Redesigning a minibinder against a bacterial DUF1642 domain-containing protein

The binder covers a surface made of strands, their neighbouring loops and a short stretch of helix. The strands present aromatic rings among charged side chains, the loops mix hydrophobic residues with glutamates, and the helix adds more acidic groups. The target is a bacterial DUF1642 domain-containing protein, and the binder is a 67-residue design with two helices.

Target sequence: MDNLVAVNKIDSLVEEKVELLINNQKVVAFNASPQELEIGEEYKAEIDIFTNDFLEITEQKNEQIKRIEHLNNFSYMLLGELLEDNVLDVGFFITSDLLEDYEHLVGHYISFEVDRLQIYCES

Starting binder: MEELIEFIKEIRRKLRSFLNRIFDILMAAFEAKNPDPKEIKKARRKLRRILDQIQYDLIDPLEDILV

The predicted pose of the binder on its target:
């Protein structure tokens, strides 16, 4: 599912490290695409996840929170509603086939940690 | 020091470009033999995850030299 993303900053040392603006939120993402992004430009793009380990998904007990929490560098804690078609709504849309094994949690609010949020723009 | 930083950046760009080219070649070969859209989508996902892991393990640590 596409988001409208604006590119706010690009790191001078790690060129893949970009700060996006999505729904008025600052999001640090890894640019996994071959295309360079331009500061101040808007793109329609999917936001994916990467994790070195398996996802450790936990259901939110009595809370229904849609939020991302920046932990370190690229890593995030994600809190949101799992939707159909491998979409997680955290205040914007994350789409990842890593969620395909969790169809039984569709309609539930979940939380888990990821090593990166990634942006991929096909050329 | 500035020259070392630029050298590392260039190496990372070349390695990323190589991985992207490998991804394209392998997917083109798979698609030519397996026209089923569902199977193509599954293969693309698996290959992307493999290349993401290689990027994470081999290319990304090069930035630690720059710290």
């Amino acid at each position: 599912m596409d988001n409208l993303v604006a590119v706010n900053k690009i790191d001078s040392l790690v060129e893949e490290k970009v700060e996006l603006l999505i729904n008025n939120q600052k999001v640090v993402a890894f640019n996994a695409s071959p295309q360079e992004l331009e500061i101040g430009e808007e793109y329609k793009a999917e936001i994916d996840i990467f994790t070195n380990d398996f996802l450790e998904i936990t259901e939110q007990k009595n809370e229904q929170i849609k939020r991302i929490e920046h932990l370190n560098n690229f890593s995030y804690m994600l809190l949101g509603e799992l939707l159909e078609d491998n979409v997680l709504d955290v205040g914007f849309f994350i789409t990842s086939d890593l969620l395909e094994d969790y169809e039984h949690l569709v309609g539930h609010y979940i939380s888990f940690e990821v090593d990166r949020l990634q942006i991929y723009c096909e050329s | 020091m500035e020259e070392l930083i630029e050298f590392i950046k260039e190496i990372r760009r070349k390695l990323r470009s190589f991985l992207n080219r490998i991804f394209d070649i392998l997917m083109a070969a798979f698609e030519a033999k397996n026209p089923d859209p569902k199977e193509i989508k599954k293969a693309r996902r698996k290959l992307r995850r493999i290349l993401d892991q290689i990027q994470y393990d081999l290319i990304d640590p090069l930035e630690d030299i720059l710290v």

All structures here are predicted, and every binding outcome is computed from them rather than measured.

At the outset, the binder's first helix lies along the target loop from Ser12 to Glu16, while its second crosses target Phe30, Phe50 and Tyr120 and reaches Asp97. Each variant swaps binder residues in the current lead, the best design so far, which is initially the starting binder.

Variant 1. Relative to the current lead, swapping Arg12 to His, Arg13 to Leu, Arg49 to Val and Tyr56 to Glu makes a far poorer predicted binder. No reliable pose emerges, so only the old contacts offer clues. The arginines formed salt bridges with target Glu16, Glu15, Asp48 and Asp97, and the tyrosine rested on target Phe50 and Asn52. Removing positive charge while adding an acid probably suits this acidic surface badly.

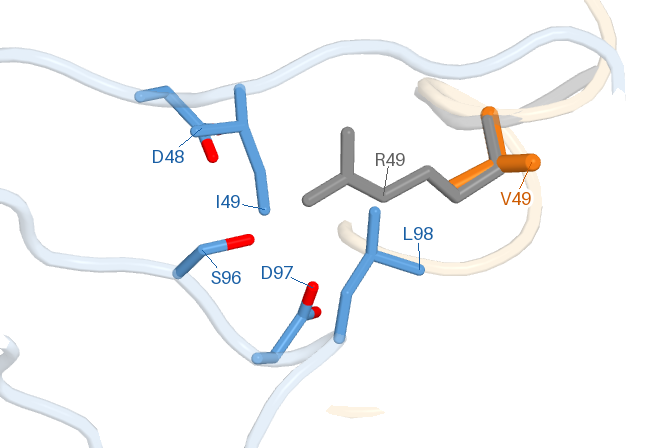
Arg49 to Val, laid onto the earlier design's pose near target Asp48, Asp97 and Leu98, with the old side chain gray, the new one orange and target residues blue. The close-ups each come from a single predicted structure, whose polar contacts are dashed; the text counts only contacts that most of the models share.

Variant 2. With Asn20 to Phe and Arg45 to His, the predicted hold on the target is firmer than the current lead's. On the first helix, Asn20 only grazed target Pro34, whereas the phenylalanine lies against Ala32, Ser33 and Pro34, plausibly burying more surface. His45, like the arginine, makes only light contact. Binder Arg48 also gains a salt bridge to target Glu46, and binder Asp52 a hydrogen bond to target Tyr120. Both swaps carry forward.

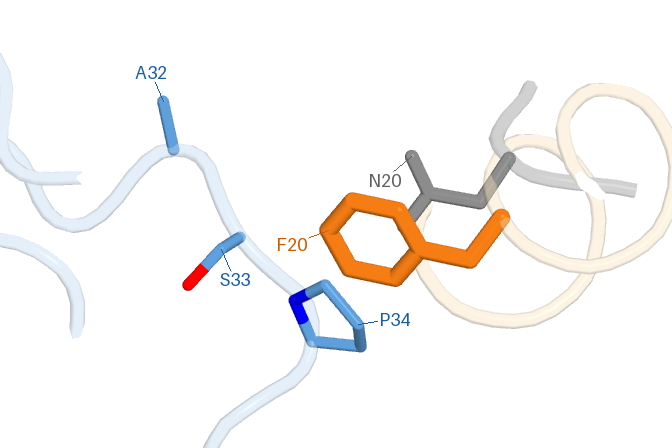
Asn20 to Phe beside target Ala32, Ser33 and Pro34.

Variant 3. The expected effect on affinity of Arg13 to Asn, Arg16 to Asn, Lys46 to Asp and Glu63 to Gln is strongly detrimental. The complex cannot be modelled with confidence. Binder Arg13 had paired with target Glu15, while Arg16 paired with Glu16 and hydrogen-bonded to the backbone of Asn31 and Ser33. Short, neutral asparagines are unlikely to replace them, and Asp46 may repel target Asp97. The lead stays.

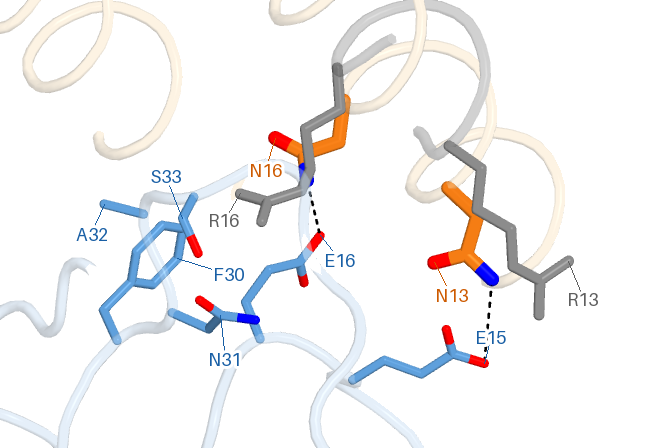
Arg16 to Asn and Arg13 to Asn near target Glu15, Glu16, Asn31 and Ser33.

Variant 4. For Phe18 to Ile together with Gln53 to Arg, the predicted call is strongly favorable. Position 18 has no lasting target contact in either form. On the second helix, Arg53 keeps the glutamine's hydrogen bond to target Asn52 but loses its packing on Phe50. The new contacts appear elsewhere: binder Lys46 forms salt bridges with target Asp97 and Glu100, and binder His45 hydrogen-bonds to target Glu46. Added positive charge may help, though neither swap is isolated. This becomes the current lead.

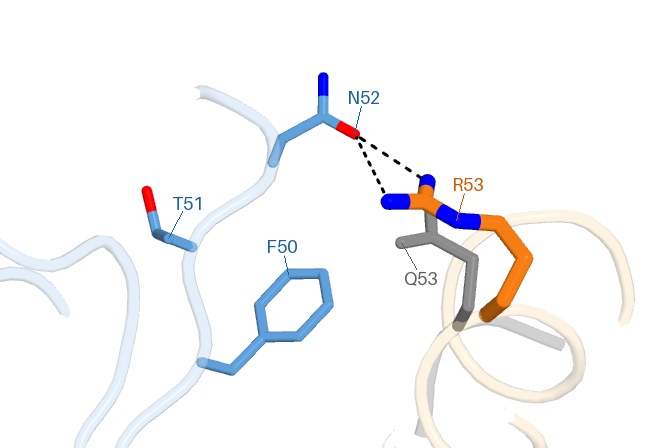
Gln53 to Arg beside target Phe50, Thr51 and Asn52.

Variant 5. The swaps are Arg12 to Lys, Arg44 to Lys and Glu63 to Asn, and predicted binding is stronger than the current lead's. Lys12 preserves the salt bridge to target Glu16 and now packs against it too. Asn63 still touches target Val14 and adds a hydrogen bond to Glu16, an acid that a glutamate would tend to repel. Position 44 stays out of contact, while binder Tyr56 gains a hydrogen bond to target Asn52. All three swaps are kept.

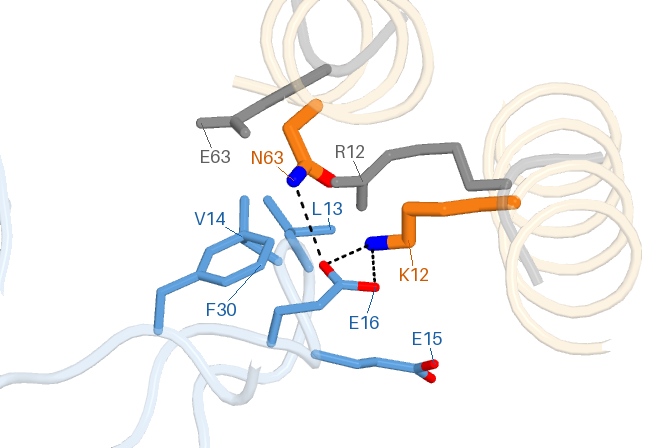
Arg12 to Lys and Glu63 to Asn around target Val14 and Glu16.

Variant 6. With Ser17 to Ala, Leu51 to Ala, Asp57 to Ile and Val67 to Gln, the modelled bond with the target is stronger than in the current lead. At the binder's tail, Gln67 settles against target Val14, which the valine merely brushed, and binder Arg53 now packs on target Phe50. The other swapped positions make no stable target contact, so any contribution from them is probably indirect. This becomes the current lead.

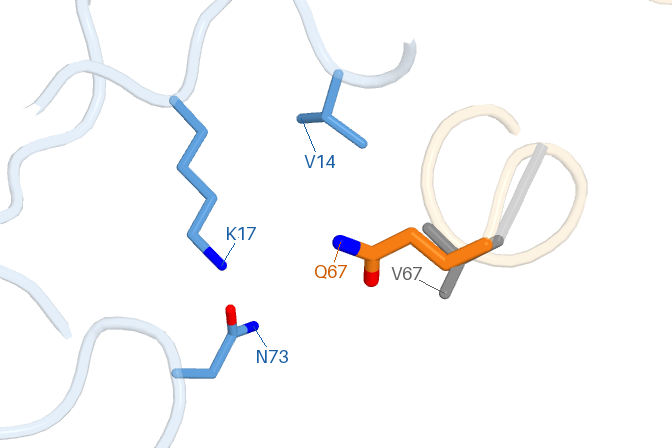
Val67 to Gln near target Val14, Lys17 and Asn73.

Variant 7. Swapping Arg16 to Asn, Arg48 to Ile, Asp52 to Phe and Asp60 to Ile gives a far poorer predicted binder than the current lead. Phe52 packs broadly on target Phe30, Phe50, Arg116 and Gln118, but gives up the aspartate's hydrogen bonds to Gln118 and Tyr120. The other swaps remove salt bridges from binder position 16 to target Glu16, from 48 to Glu46 and Asp48, and from 60 to Arg116. Extra hydrophobic contact apparently cannot repay these losses, and the lead stays.

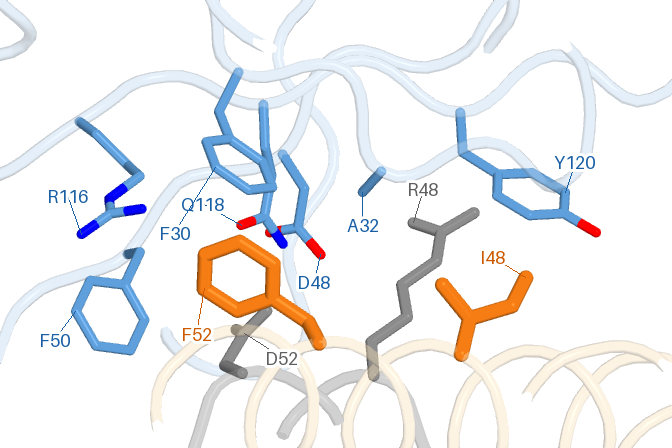
Asp52 to Phe and Arg48 to Ile among target Phe30, Asp48, Phe50, Gln118 and Tyr120.

Variant 8. Judged against the current lead, the variant with Phe20 to Leu and Asp60 to His has a looser predicted hold. The smaller leucine reaches target Pro34 but no longer covers Ala32 and Ser33. His60 drifts out of contact, giving up the salt bridge to target Arg116, and binder Arg16 loses its bridge to target Glu16. Either swap could be responsible, and neither is kept.

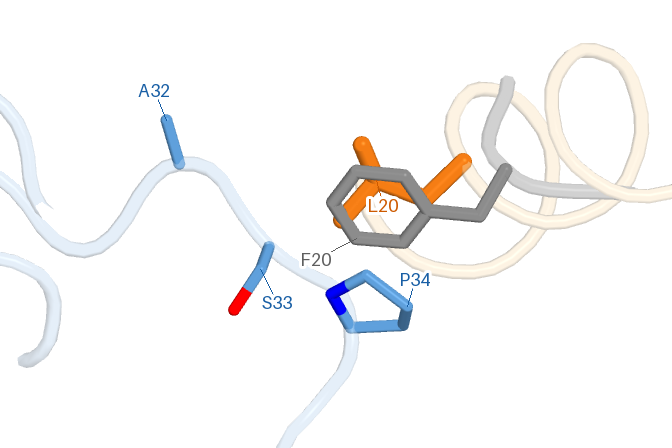
Phe20 to Leu beside target Ala32, Ser33 and Pro34.

Variant 9. Lys46 to Tyr with Tyr56 to Val has essentially no expected effect on affinity. Tyr46 loses the salt bridges to target Asp97 and Glu100. Val56 still packs on target Phe50 but leaves Asn52, and binder Arg53 loses contact with both. The contacts do not explain the tie, which suggests these interactions are dispensable here. The lead stays.

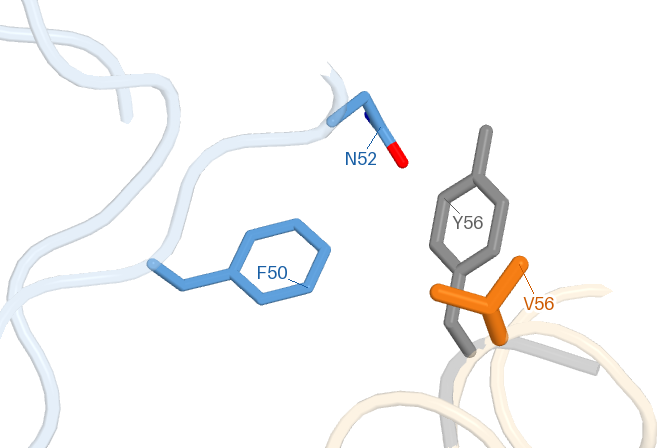
Tyr56 to Val beside target Phe50 and Asn52.

Variant 10. For His45 to Tyr, Arg48 to His, Arg49 to Ile and Leu66 to Tyr, the computed verdict is strongly unfavorable. The tyrosines keep their predecessors' contacts, at target Glu46 and Asp97 for position 45 and Leu13 for position 66. However, replacing the arginines removes their salt bridges to target Glu46, Asp48 and Asp97, plus a hydrogen bond to Ser96. Binder Asp52 now sits close to target Asp48, so repulsion probably compounds the loss. The lead stays.

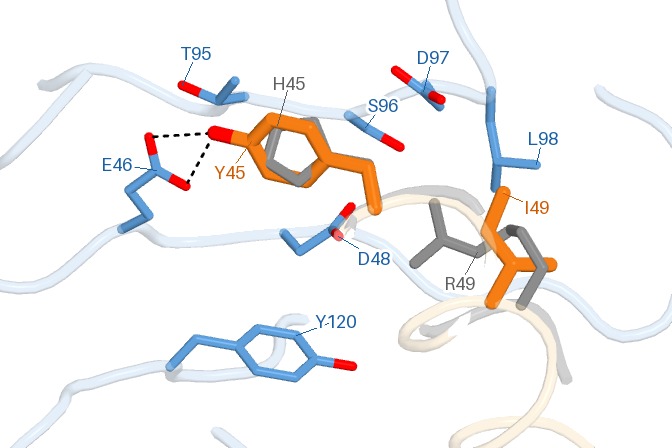
Arg49 to Ile and His45 to Tyr near target Glu46, Asp48, Ser96, Asp97 and Leu98.

Variant 11. With Arg16 to His, Arg48 to Gln and Asn63 to Trp, predicted binding is far weaker than the current lead's. There is no trustworthy pose to inspect. Both arginines had paired with target acids, which glutamine and a mostly uncharged histidine would do poorly. Tryptophan may also crowd the site by target Val14 and Glu16. None is kept.

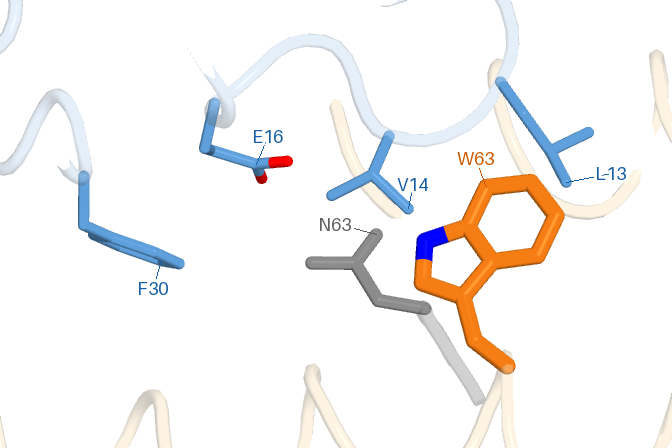
Asn63 to Trp near target Leu13, Val14, Glu16 and Phe30.

Variant 12. With Lys33 to Glu and Asn63 to Thr, the modelled bond is weaker than in the current lead. Thr63 retains the packing on target Val14 but not the hydrogen bond to Glu16. Binder Arg16 also lets go of the backbone of target Asn31 and Ser33. Position 33 of the binder makes no persistent contact, although its charge reversal might matter at a distance. The lead stays.

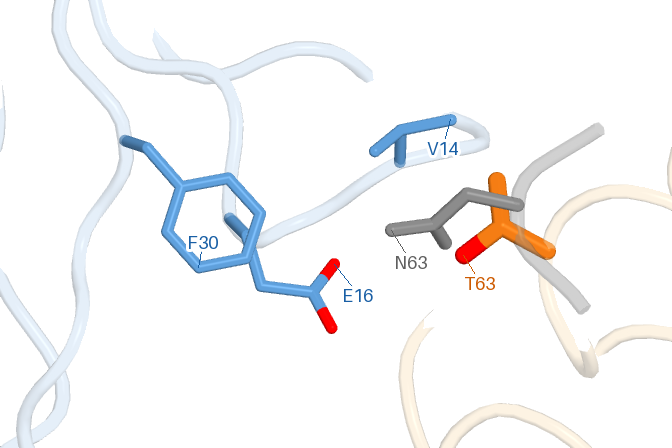
Asn63 to Thr near target Val14, Glu16 and Phe30.

Variant 13. Relative to the current lead, Arg53 to Glu with Tyr56 to Phe makes a poorer predicted binder. Both positions lose their hydrogen bonds to target Asn52. Phe56 keeps its packing, while Glu53 only skims target Phe50. Since variant 9 tolerates losing those hydrogen bonds, the charge reversal is the likelier cause. Neither swap carries forward.

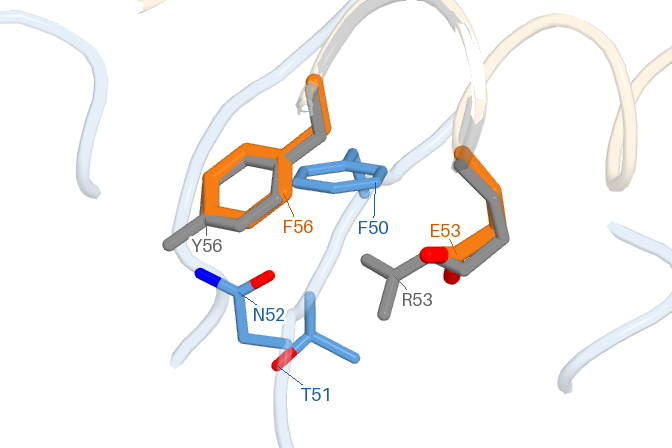
Tyr56 to Phe and Arg53 to Glu beside target Phe50, Thr51 and Asn52.

Variant 14. With Arg53 to Lys, Tyr56 to His and Ile59 to Ala, the predicted hold is about as firm as the current lead's. His56 still packs on target Phe50 and hydrogen-bonds to Asn52. Lys53 makes no lasting contact, and Ala59 gives up only glancing ones. Charge may therefore matter more than exact contacts at position 53. Binder Arg16 and Lys46 also lose salt bridges without evident cost. The lead stays.

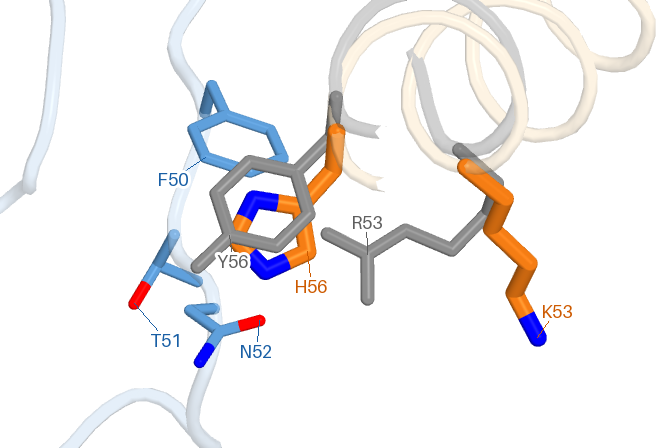
Tyr56 to His and Arg53 to Lys beside target Phe50, Thr51 and Asn52.

Variant 15. The expected effect on affinity of Phe20 to Leu with Arg48 to Leu is strongly detrimental. Leu20 again reaches only target Pro34. Leu48 still packs on target Tyr120 but cannot pair with Glu46 or Asp48, and binder Asp52 again sits near target Asp48. Variant 8 shares Leu20 and suffers less, suggesting that Arg48 matters more than Asp60. The lead stays.

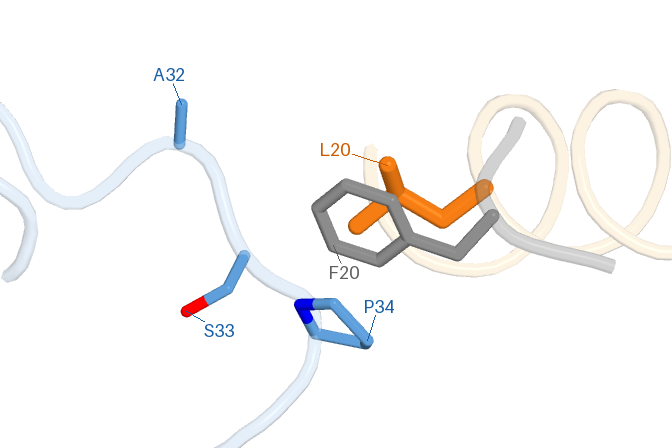
Phe20 to Leu with target Ala32, Ser33 and Pro34.

Variant 16. For Asp60 to Asn with Asn63 to Asp, the predicted call is unfavorable. Asn60 packs on target Phe30 but reduces the salt bridge with Arg116 to a hydrogen bond. Asp63 still touches target Val14, yet places a negative charge beside Glu16, where the amide had hydrogen-bonded. Both changes plausibly worsen the charge match, and neither is kept.

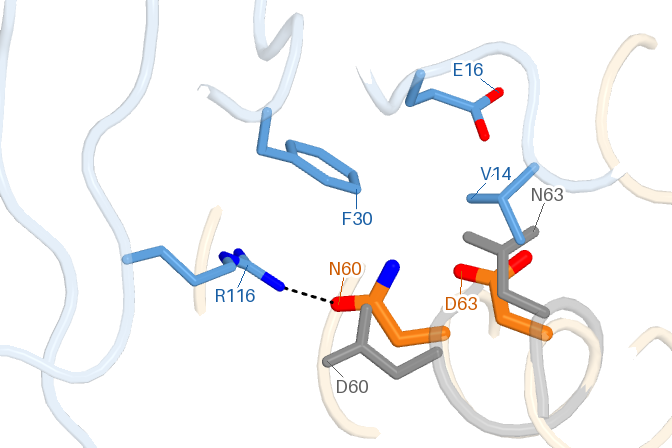
Asn63 to Asp and Asp60 to Asn near target Val14, Glu16, Phe30 and Arg116.

Variant 17. With Asp52 to Gly, Arg53 to Gln and Asn63 to Glu, predicted binding is far weaker than the current lead's. Gly52 makes a backbone hydrogen bond to target Arg116, but loses the packing on Phe50 and the hydrogen bonds to Gln118 and Tyr120. Glycine may also destabilize the helix. Gln53 and Glu63 lose hydrogen bonds to target Asn52 and Glu16, respectively, and binder Arg49 loses its bridge to target Asp48. The lead stays.

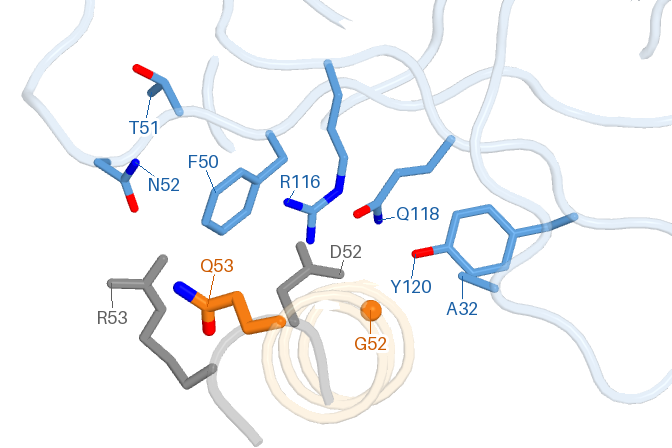
Asp52 to Gly and Arg53 to Gln near target Phe50, Asn52, Arg116, Gln118 and Tyr120.

The best design overall is variant 6, which also carries the swaps of variants 2, 4 and 5. It has a confidently modelled interface and is predicted to bind far better than the starting binder.

Final binder: MEELIEFIKEIKRKLRAILFRIFDILMAAFEAKNPDPKEIKKAKHKLRRIADRIQYILIDPLNDILQ

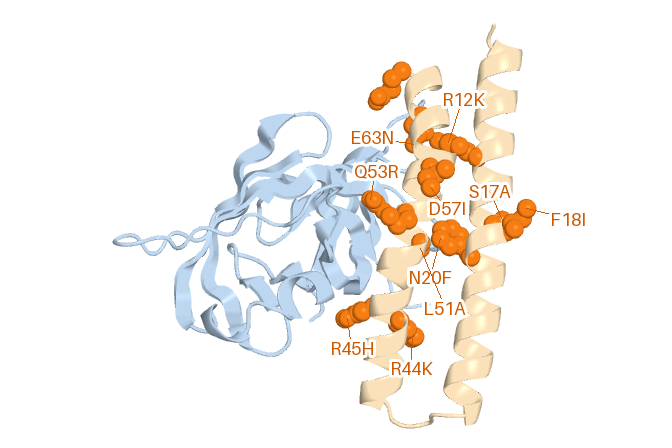
The final complex, with the target pale blue, the binder pale orange and side chains that differ from the start shown as orange spheres.

Because the swaps always come in groups, the lessons for single positions are inferences. Above all, the predictions favor long, positive side chains facing the target's acids: binder Arg48 and Arg49 at target Glu46, Asp48 and Asp97, and binder Lys12, Arg13 and Arg16 at target Glu15 and Glu16. Every variant replacing Arg16, Arg48 or Arg49 fares far worse.

They also favor a broad ring at binder position 20, over target Ala32 to Pro34, and a small neutral amide at 63, beside target Glu16. Aspartates suit position 52, which hydrogen-bonds to target Gln118 and Tyr120, and position 60, which pairs with Arg116. Position 53 appears to prefer a positive charge, while 46, 56 and 59 look more forgiving. The changes to avoid are trading the central arginines for hydrophobic or neutral residues, removing the side chain at 52, and putting acids at 53 or 63.